# Shaping a minibinder for an Acetobacteraceae oxidoreductase

The target is an oxidoreductase from Acetobacteraceae.

Target sequence: MSIRGKVALVTGASSGIGAATARKLATEGAIVGLAARRKDRLDTLAAEITGAGGKAVALSTDVTDLTSCKAAADALIAQFGRIDVLVNNAGLMPLSNIDSLKVDEWQRMVDVNVSGVLNATAAVLPRMIAQHSGQIWRDRRTPD

Starting minibinder: SPMLLGSILMEREPGRFIQIFIFENDGEYELYKLDIDKDLNAEFSKVESEEDIKIAKEFAELVGIDL

Backbone model:
């Protein structure tokens, strides 16, 4: 399926897999919202993408905070009019020293990753549904 | 315990959305989906149909996972 002209939000975008995903989407013609906590890393990646002829915007985001996820989705929509794809990259690996930690600390890292996916989904999905219903009528496009 | 490698949420059909999850567990990949209809009813299940496996493979290629 072609993603040219699609608007994608990529969480975990400042890390290896998430950054690589963002680059590939942009190379294929998508507009990419880069969501992660580290604004400095996002700014570097956005500059790389735009320097290569792509389109990206840095969106400093804490995925464990639903309000932060909503703000990122709203900012992307405000700039580009829509959001078509959400890619969640839970690039957090269990810490190598987690064997020496209590099981609940390890499970907290997993729970944060799952919660971040749910928060990002909860922020994005209602906005995708609103787009489908044609509530952004100023564009007057047929959604079919 | 399973570790989430990534997920993708997109519109599959008009008014219907799918979220595909790729987990890694002890060197093996496990694929799950969340099906969301236009009334916001959601169903979480394993990816088993050929159509859903195709979507999961396309996502895996995007993120560099060899399923």
């Amino acid at each position: 399926m072609s993603i040219r002209g699609k608007v994608a939000l990529v969480t975990g975008a400042s890390s290896g897999i998430g950054a690589a995903t963002a680059r590939k989407l942009a190379t294929e013609g998508a507009i990419v919202g880069l969501a992660a906590r580290r604004k400095d890393r996002l700014d570097t990646l956005a500059a790389e993408i735009t320097g290569a002829g792509g389109k990206a915007v840095a969106l400093s985001t804490d995925v464990t905070d639903l309000t932060s996820c909503k703000a990122a989705a709203d900012a992307l929509i405000a700039q580009f009019g829509r959001i078509d794809v959400l890619v969640n990259n839970a690039g957090l690996m269990p810490l190598s020293n987690i064997d020496s930690l209590k099981v609940d600390e390890w499970q907290r890292m997993v729970d944060v990753n799952v919660s971040g996916v749910l928060n990002a989904t909860a922020a994005v999905l209602p906005r995708m549904i609103a787009q489908h219903s044609g509530q952004i009528w100023r564009d007057r496009r047929t959604p079919d | 315990s399973p570790m989430l490698l990534g997920s993708i949420l997109m519109e599959r059909e008009p008014g219907r959305f799918i979220q595909i999850f790729i987990f890694e567990n002890d060197g093996e990949y496990e694929l799950y989906k969340l099906d969301i209809d236009k009334d916001l009813n959601a169903e979480f299940s394993k990816v088993e149909s050929e159509e859903d496996i195709k979507i999961a493979k396309e996502f895996a290629e995007l993120v560099g996972i060899d399923l």

All structures and outcomes here are computed predictions, and none has been tested experimentally.

## The first strand and the helix

The first design makes the swap S7->H in the binder's first strand, where serine hydrogen-bonds to target N88 through both backbone and side chain. Predicted binding is sharply reduced. No reliable pose emerges, perhaps because a ring cannot fit where the two backbones pair.

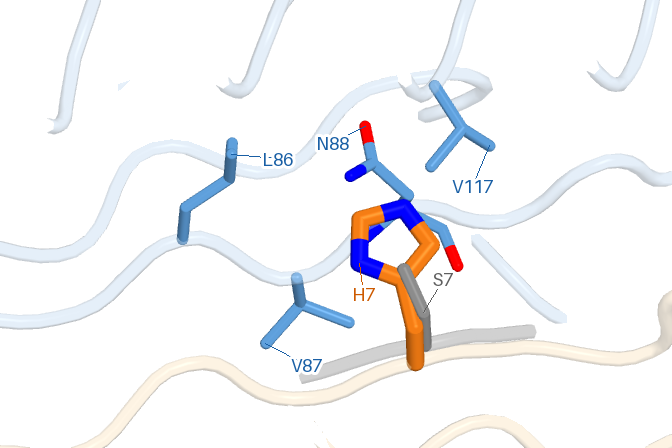
S7->H overlaid on the earlier pose near N88, with the old side chain gray, the new one orange and target residues blue. These views use one predicted model apiece and draw its polar contacts as dashes; the text counts only contacts that most of the models share.

Binder L9 pairs its backbone with target L86 and rests its side chain against L86, L125 and M128. L9->V comes out far behind in the prediction. The backbone bond and L86 contact survive, but L125 and M128 slip away and the pose shifts. Valine is probably too short to reach them.

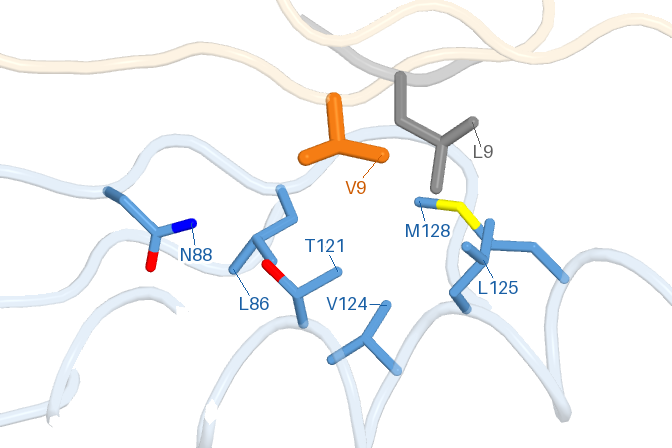
L9->V beside target L86, L125 and M128.

In the binder's helix, F59 lies against target V87. Adding a hydroxyl with F59->Y is predicted to be very harmful. The model settles on no convincing complex; the polar group may lack a partner in these greasy surroundings.

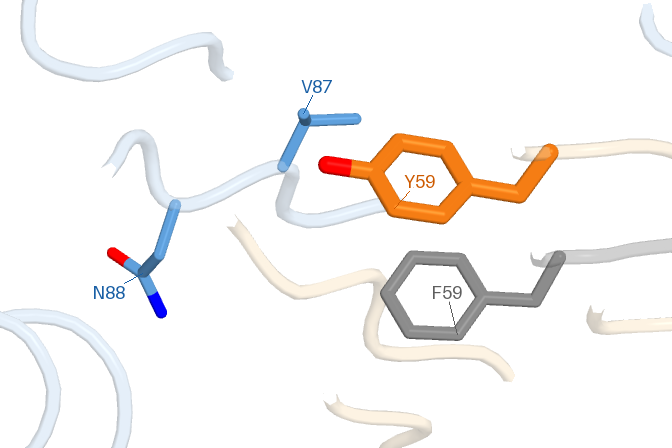
F59->Y near target V87 and N88.

S7->F puts a hydrophobic ring in place of the serine bonded to target N88. This design is far inferior by the score. As with histidine, the placement becomes uncertain, which again suggests crowding.

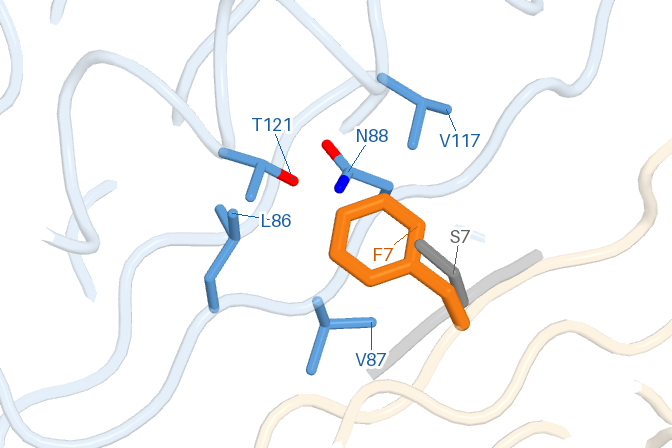
S7->F overlaid on the earlier pose near target L86, V87 and N88.

## The loop, helix and strand pairing

Binder G15, in a loop, makes a backbone hydrogen bond to target H132. With G15->N, predicted binding is essentially unchanged. Asparagine only grazes H132, while binder L40 picks up target L125 and binder E58 picks up target M1. Either the bond matters little or these gains offset it. The starting design remains the running best.

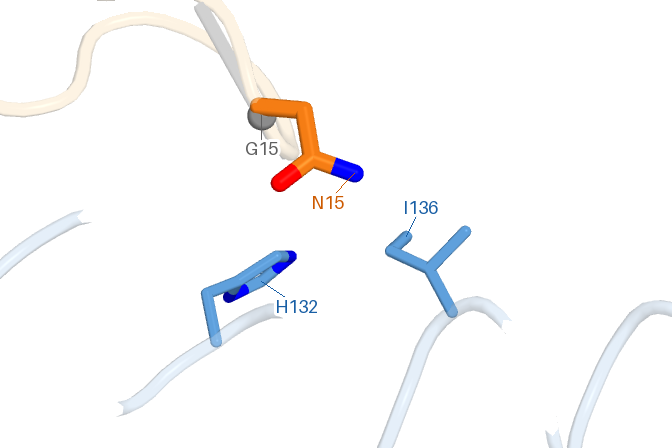
G15->N near target H132 and I136, with the old binder overlaid on the new pose.

V63->E changes a binder helix residue that sits against target T21. It falls far behind in the prediction, with no dependable pose. Burying a charged carboxylate where valine fitted is likely costly.

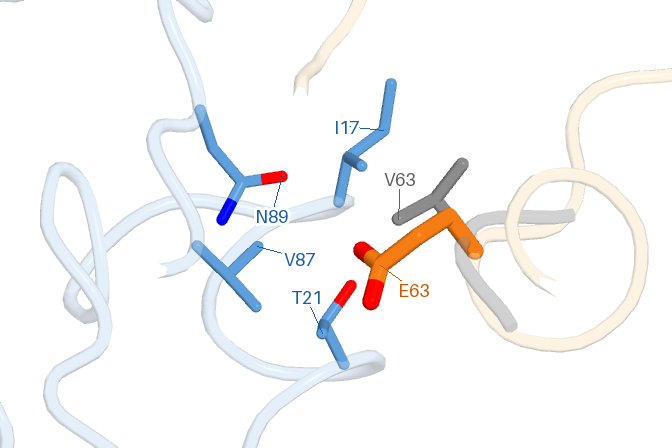
V63->E overlaid on the earlier pose near target I17, T21 and V87.

Next door, binder L62 covers target T21, K24 and L25. L62->N greatly reduces predicted binding. The binder again has no clear placement, plausibly because a small polar amide cannot replace leucine's hydrophobic surface.

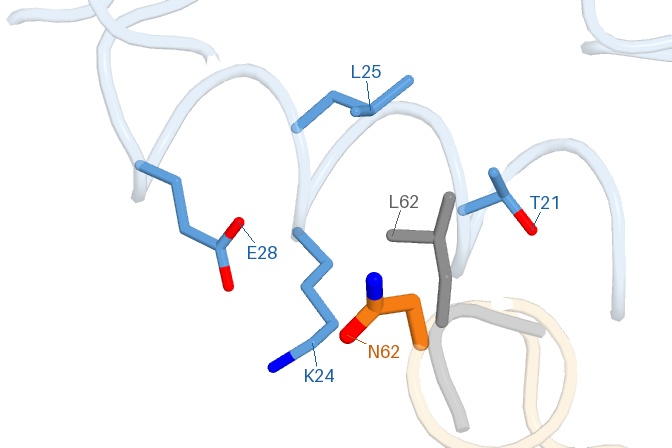
L62->N overlaid on the earlier pose near target T21, K24 and L25.

S7->I tries a branched side chain at the binder position paired with target N88. The prediction ranks it far below the running best. The binder adopts a different pose, with I7 bonding to the backbone of target I136 instead. All three replacements are bigger than serine, so this site probably needs a small residue.

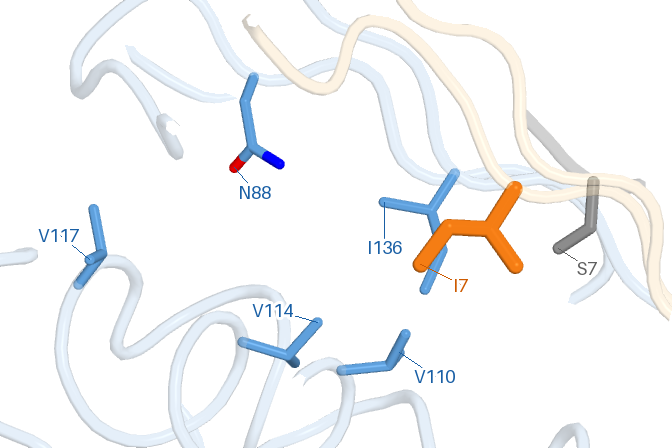
S7->I with target N88, V117 and I136.

## The face of the binder's sheet

F21, on the binder's second strand, only brushes target V117. F21->W comes out ahead in the prediction and becomes the running best. Tryptophan packs against both V117 and L118, its larger ring apparently filling space that phenylalanine left open. The pose also shifts: binder M10 gains target V85, and binder R12 and F59 gain target M1. In exchange, binder I8, F59 and L62 lose target V85, V87 and L25, respectively.

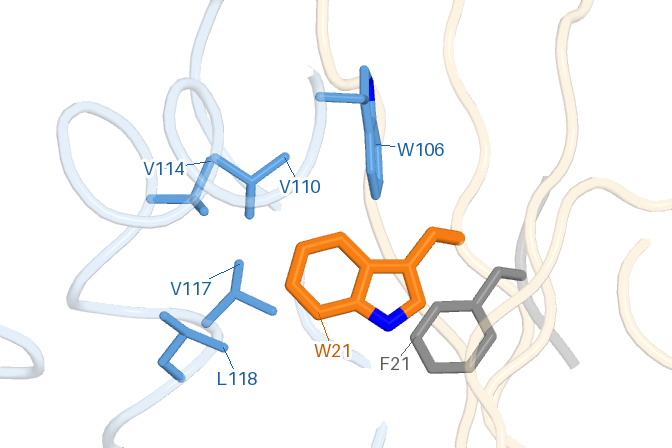
F21->W beside target W106, V117 and L118.

With W21 in place, L9->V is tried again, shortening the leucine that touches target L86, L125 and M128. It is predicted to be very harmful here too. Valine once more keeps only L86, supporting the idea that this position needs reach.

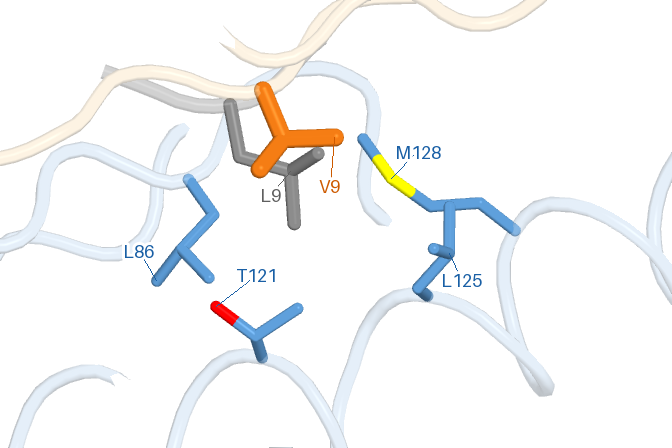
L9->V beside target L86, T121, L125 and M128.

On the binder's fourth strand, F44 rests against target W106. F44->Y is inferior by the score. Tyrosine holds no lasting contact with the target, and binder R12 and V63 lose target M1 and V87. The hydroxyl may disfavor the close, nonpolar fit between the rings.

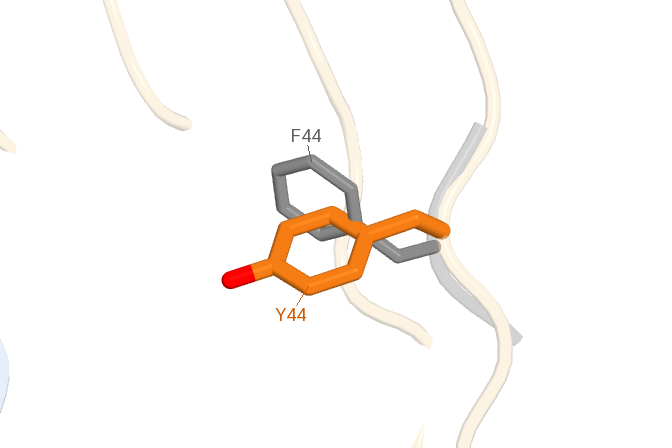
F44->Y, with the old binder overlaid on the new pose and no target residue close enough to draw.

Binder Q19 hydrogen-bonds to target T121. Q19->M, similar in length but nonpolar, lowers predicted binding steeply. Methionine still touches T121 and the first strand gains some contacts, but the hydrogen bond is gone and binder W21 loses target L118. The threonine hydroxyl probably needs a polar partner.

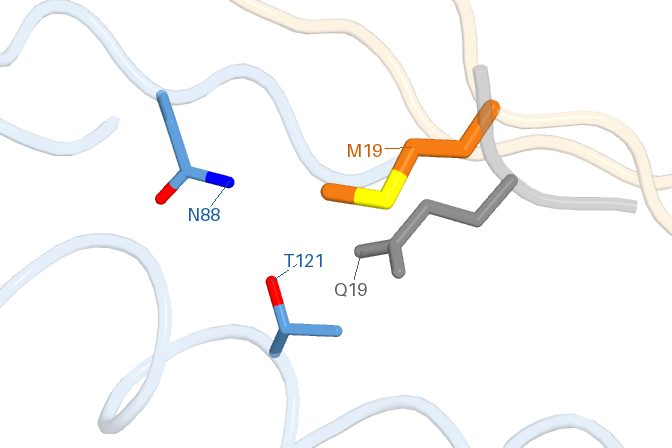
Q19->M beside target N88 and T121.

Y32, on the binder's third strand, makes only glancing contact with target L101. Y32->V finishes far behind in the prediction. Valine has no stable target contact, and several contacts with target M1 and V85 are reshuffled. The small local loss does not explain the drop; tyrosine may help support the binder's own fold.

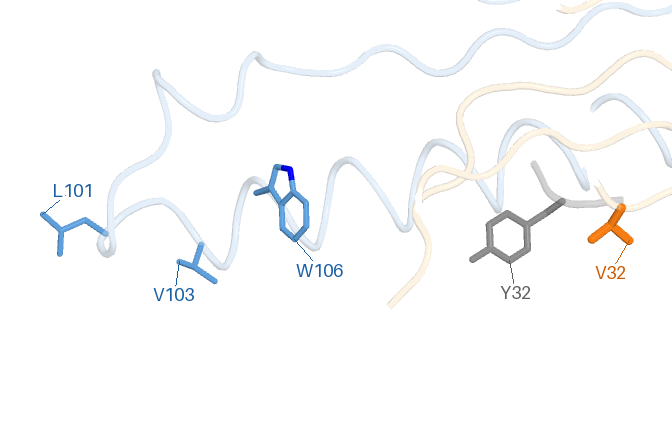
Y32->V near target L101, V103 and W106.

## Along the first strand

Binder E11 hydrogen-bonds to target H132. Reversing its charge with E11->K cuts predicted binding severely. No trustworthy pose remains. Glutamate can accept a hydrogen bond from histidine and lysine cannot, which may account for the result.

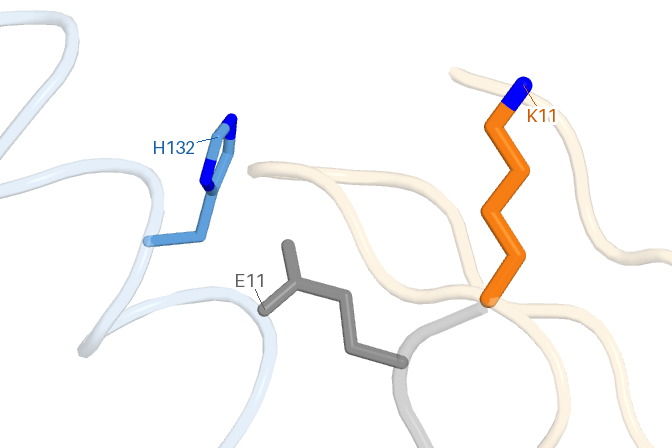
E11->K overlaid on the earlier pose beside target H132.

Binder G6 barely meets target N88, N89 and A90. The G6->I design is far superior by the score and takes over as the running best, keeping W21. Isoleucine packs against target I17, V87 and N89, likely filling a hollow that glycine left empty; its branched shape also suits a strand. The pairing extends, with binder L4 bonding to the backbone of target M93 and binder M3 packing on M93 and P94. Binder S7 loses its side-chain bond to N88, suggesting that serine's size matters more than that bond.

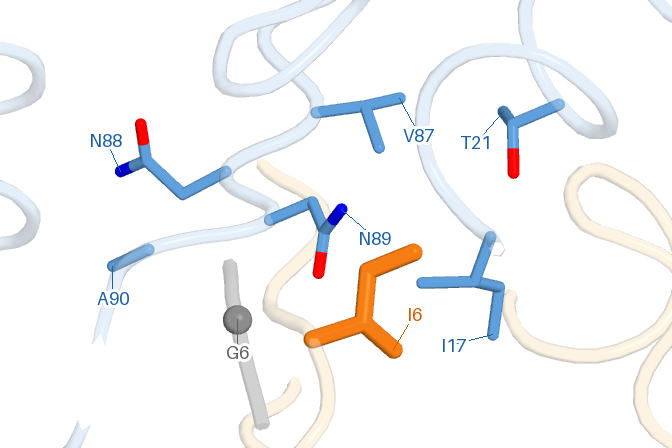
G6->I among target I17, V87, N88 and N89.

L9->F enlarges the binder leucine that contacts target L86, L125 and M128. It is predicted to be harmless, with no clear gain, so leucine stays. Phenylalanine keeps those contacts and adds T121 and V124, while binder L40 trades target I129 for L125. Once a side chain spans this patch, extra bulk seems to add little.

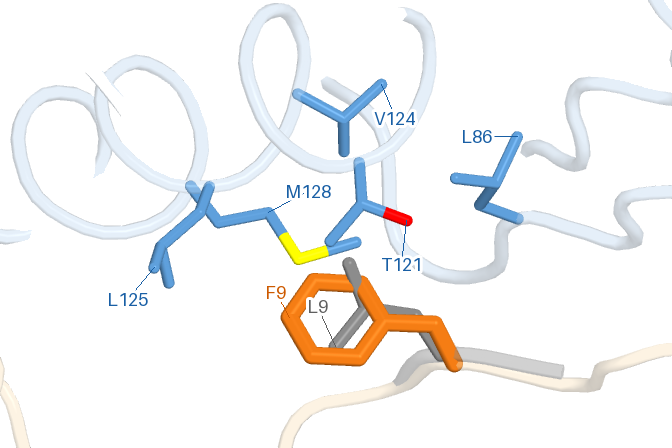
L9->F among target L86, T121, V124, L125 and M128.

## What this target wants

The best design overall carries F21->W and G6->I. It is far ahead of the start in the prediction, with a confidently modelled interface.

Final minibinder: SPMLLISILMEREPGRFIQIWIFENDGEYELYKLDIDKDLNAEFSKVESEEDIKIAKEFAELVGIDL

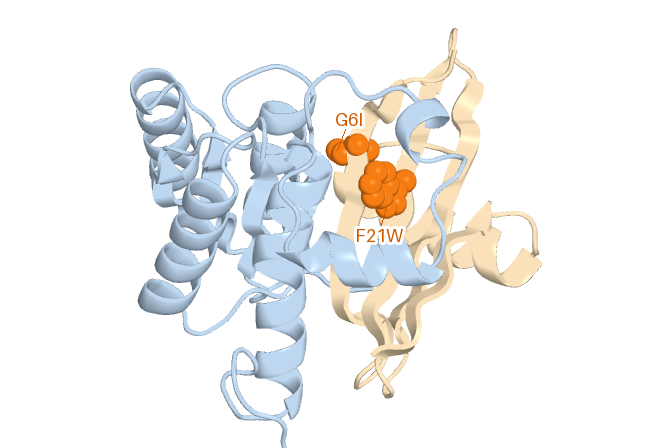
The final complex, with the target pale blue, the binder pale orange and the changed side chains as orange spheres.

The predictions favor a binder strand that pairs with the target's backbone at L86 and N88 and continues to M93 and L95. Along that strand, they favor isoleucine at binder position 6 against target I17 and V87, a small serine at 7, and leucine or phenylalanine at 9 to reach target L125 and M128.

On the binder's sheet, the preference is for large aromatics: W21, which ends up against target M93, I98, W106 and L118, with F44 beside W106 and Y32 near L95. Binder Q19 and E11 supply polar partners for target T121 and H132, and the helix does best with nonpolar F59, L62 and V63.

The changes to avoid, according to the predictions, are bulk at binder position 7, shortening at 9 or 32, added hydroxyls at 44 or 59, polar residues at 62 or 63, and loss of the hydrogen-bonding groups at 11 and 19.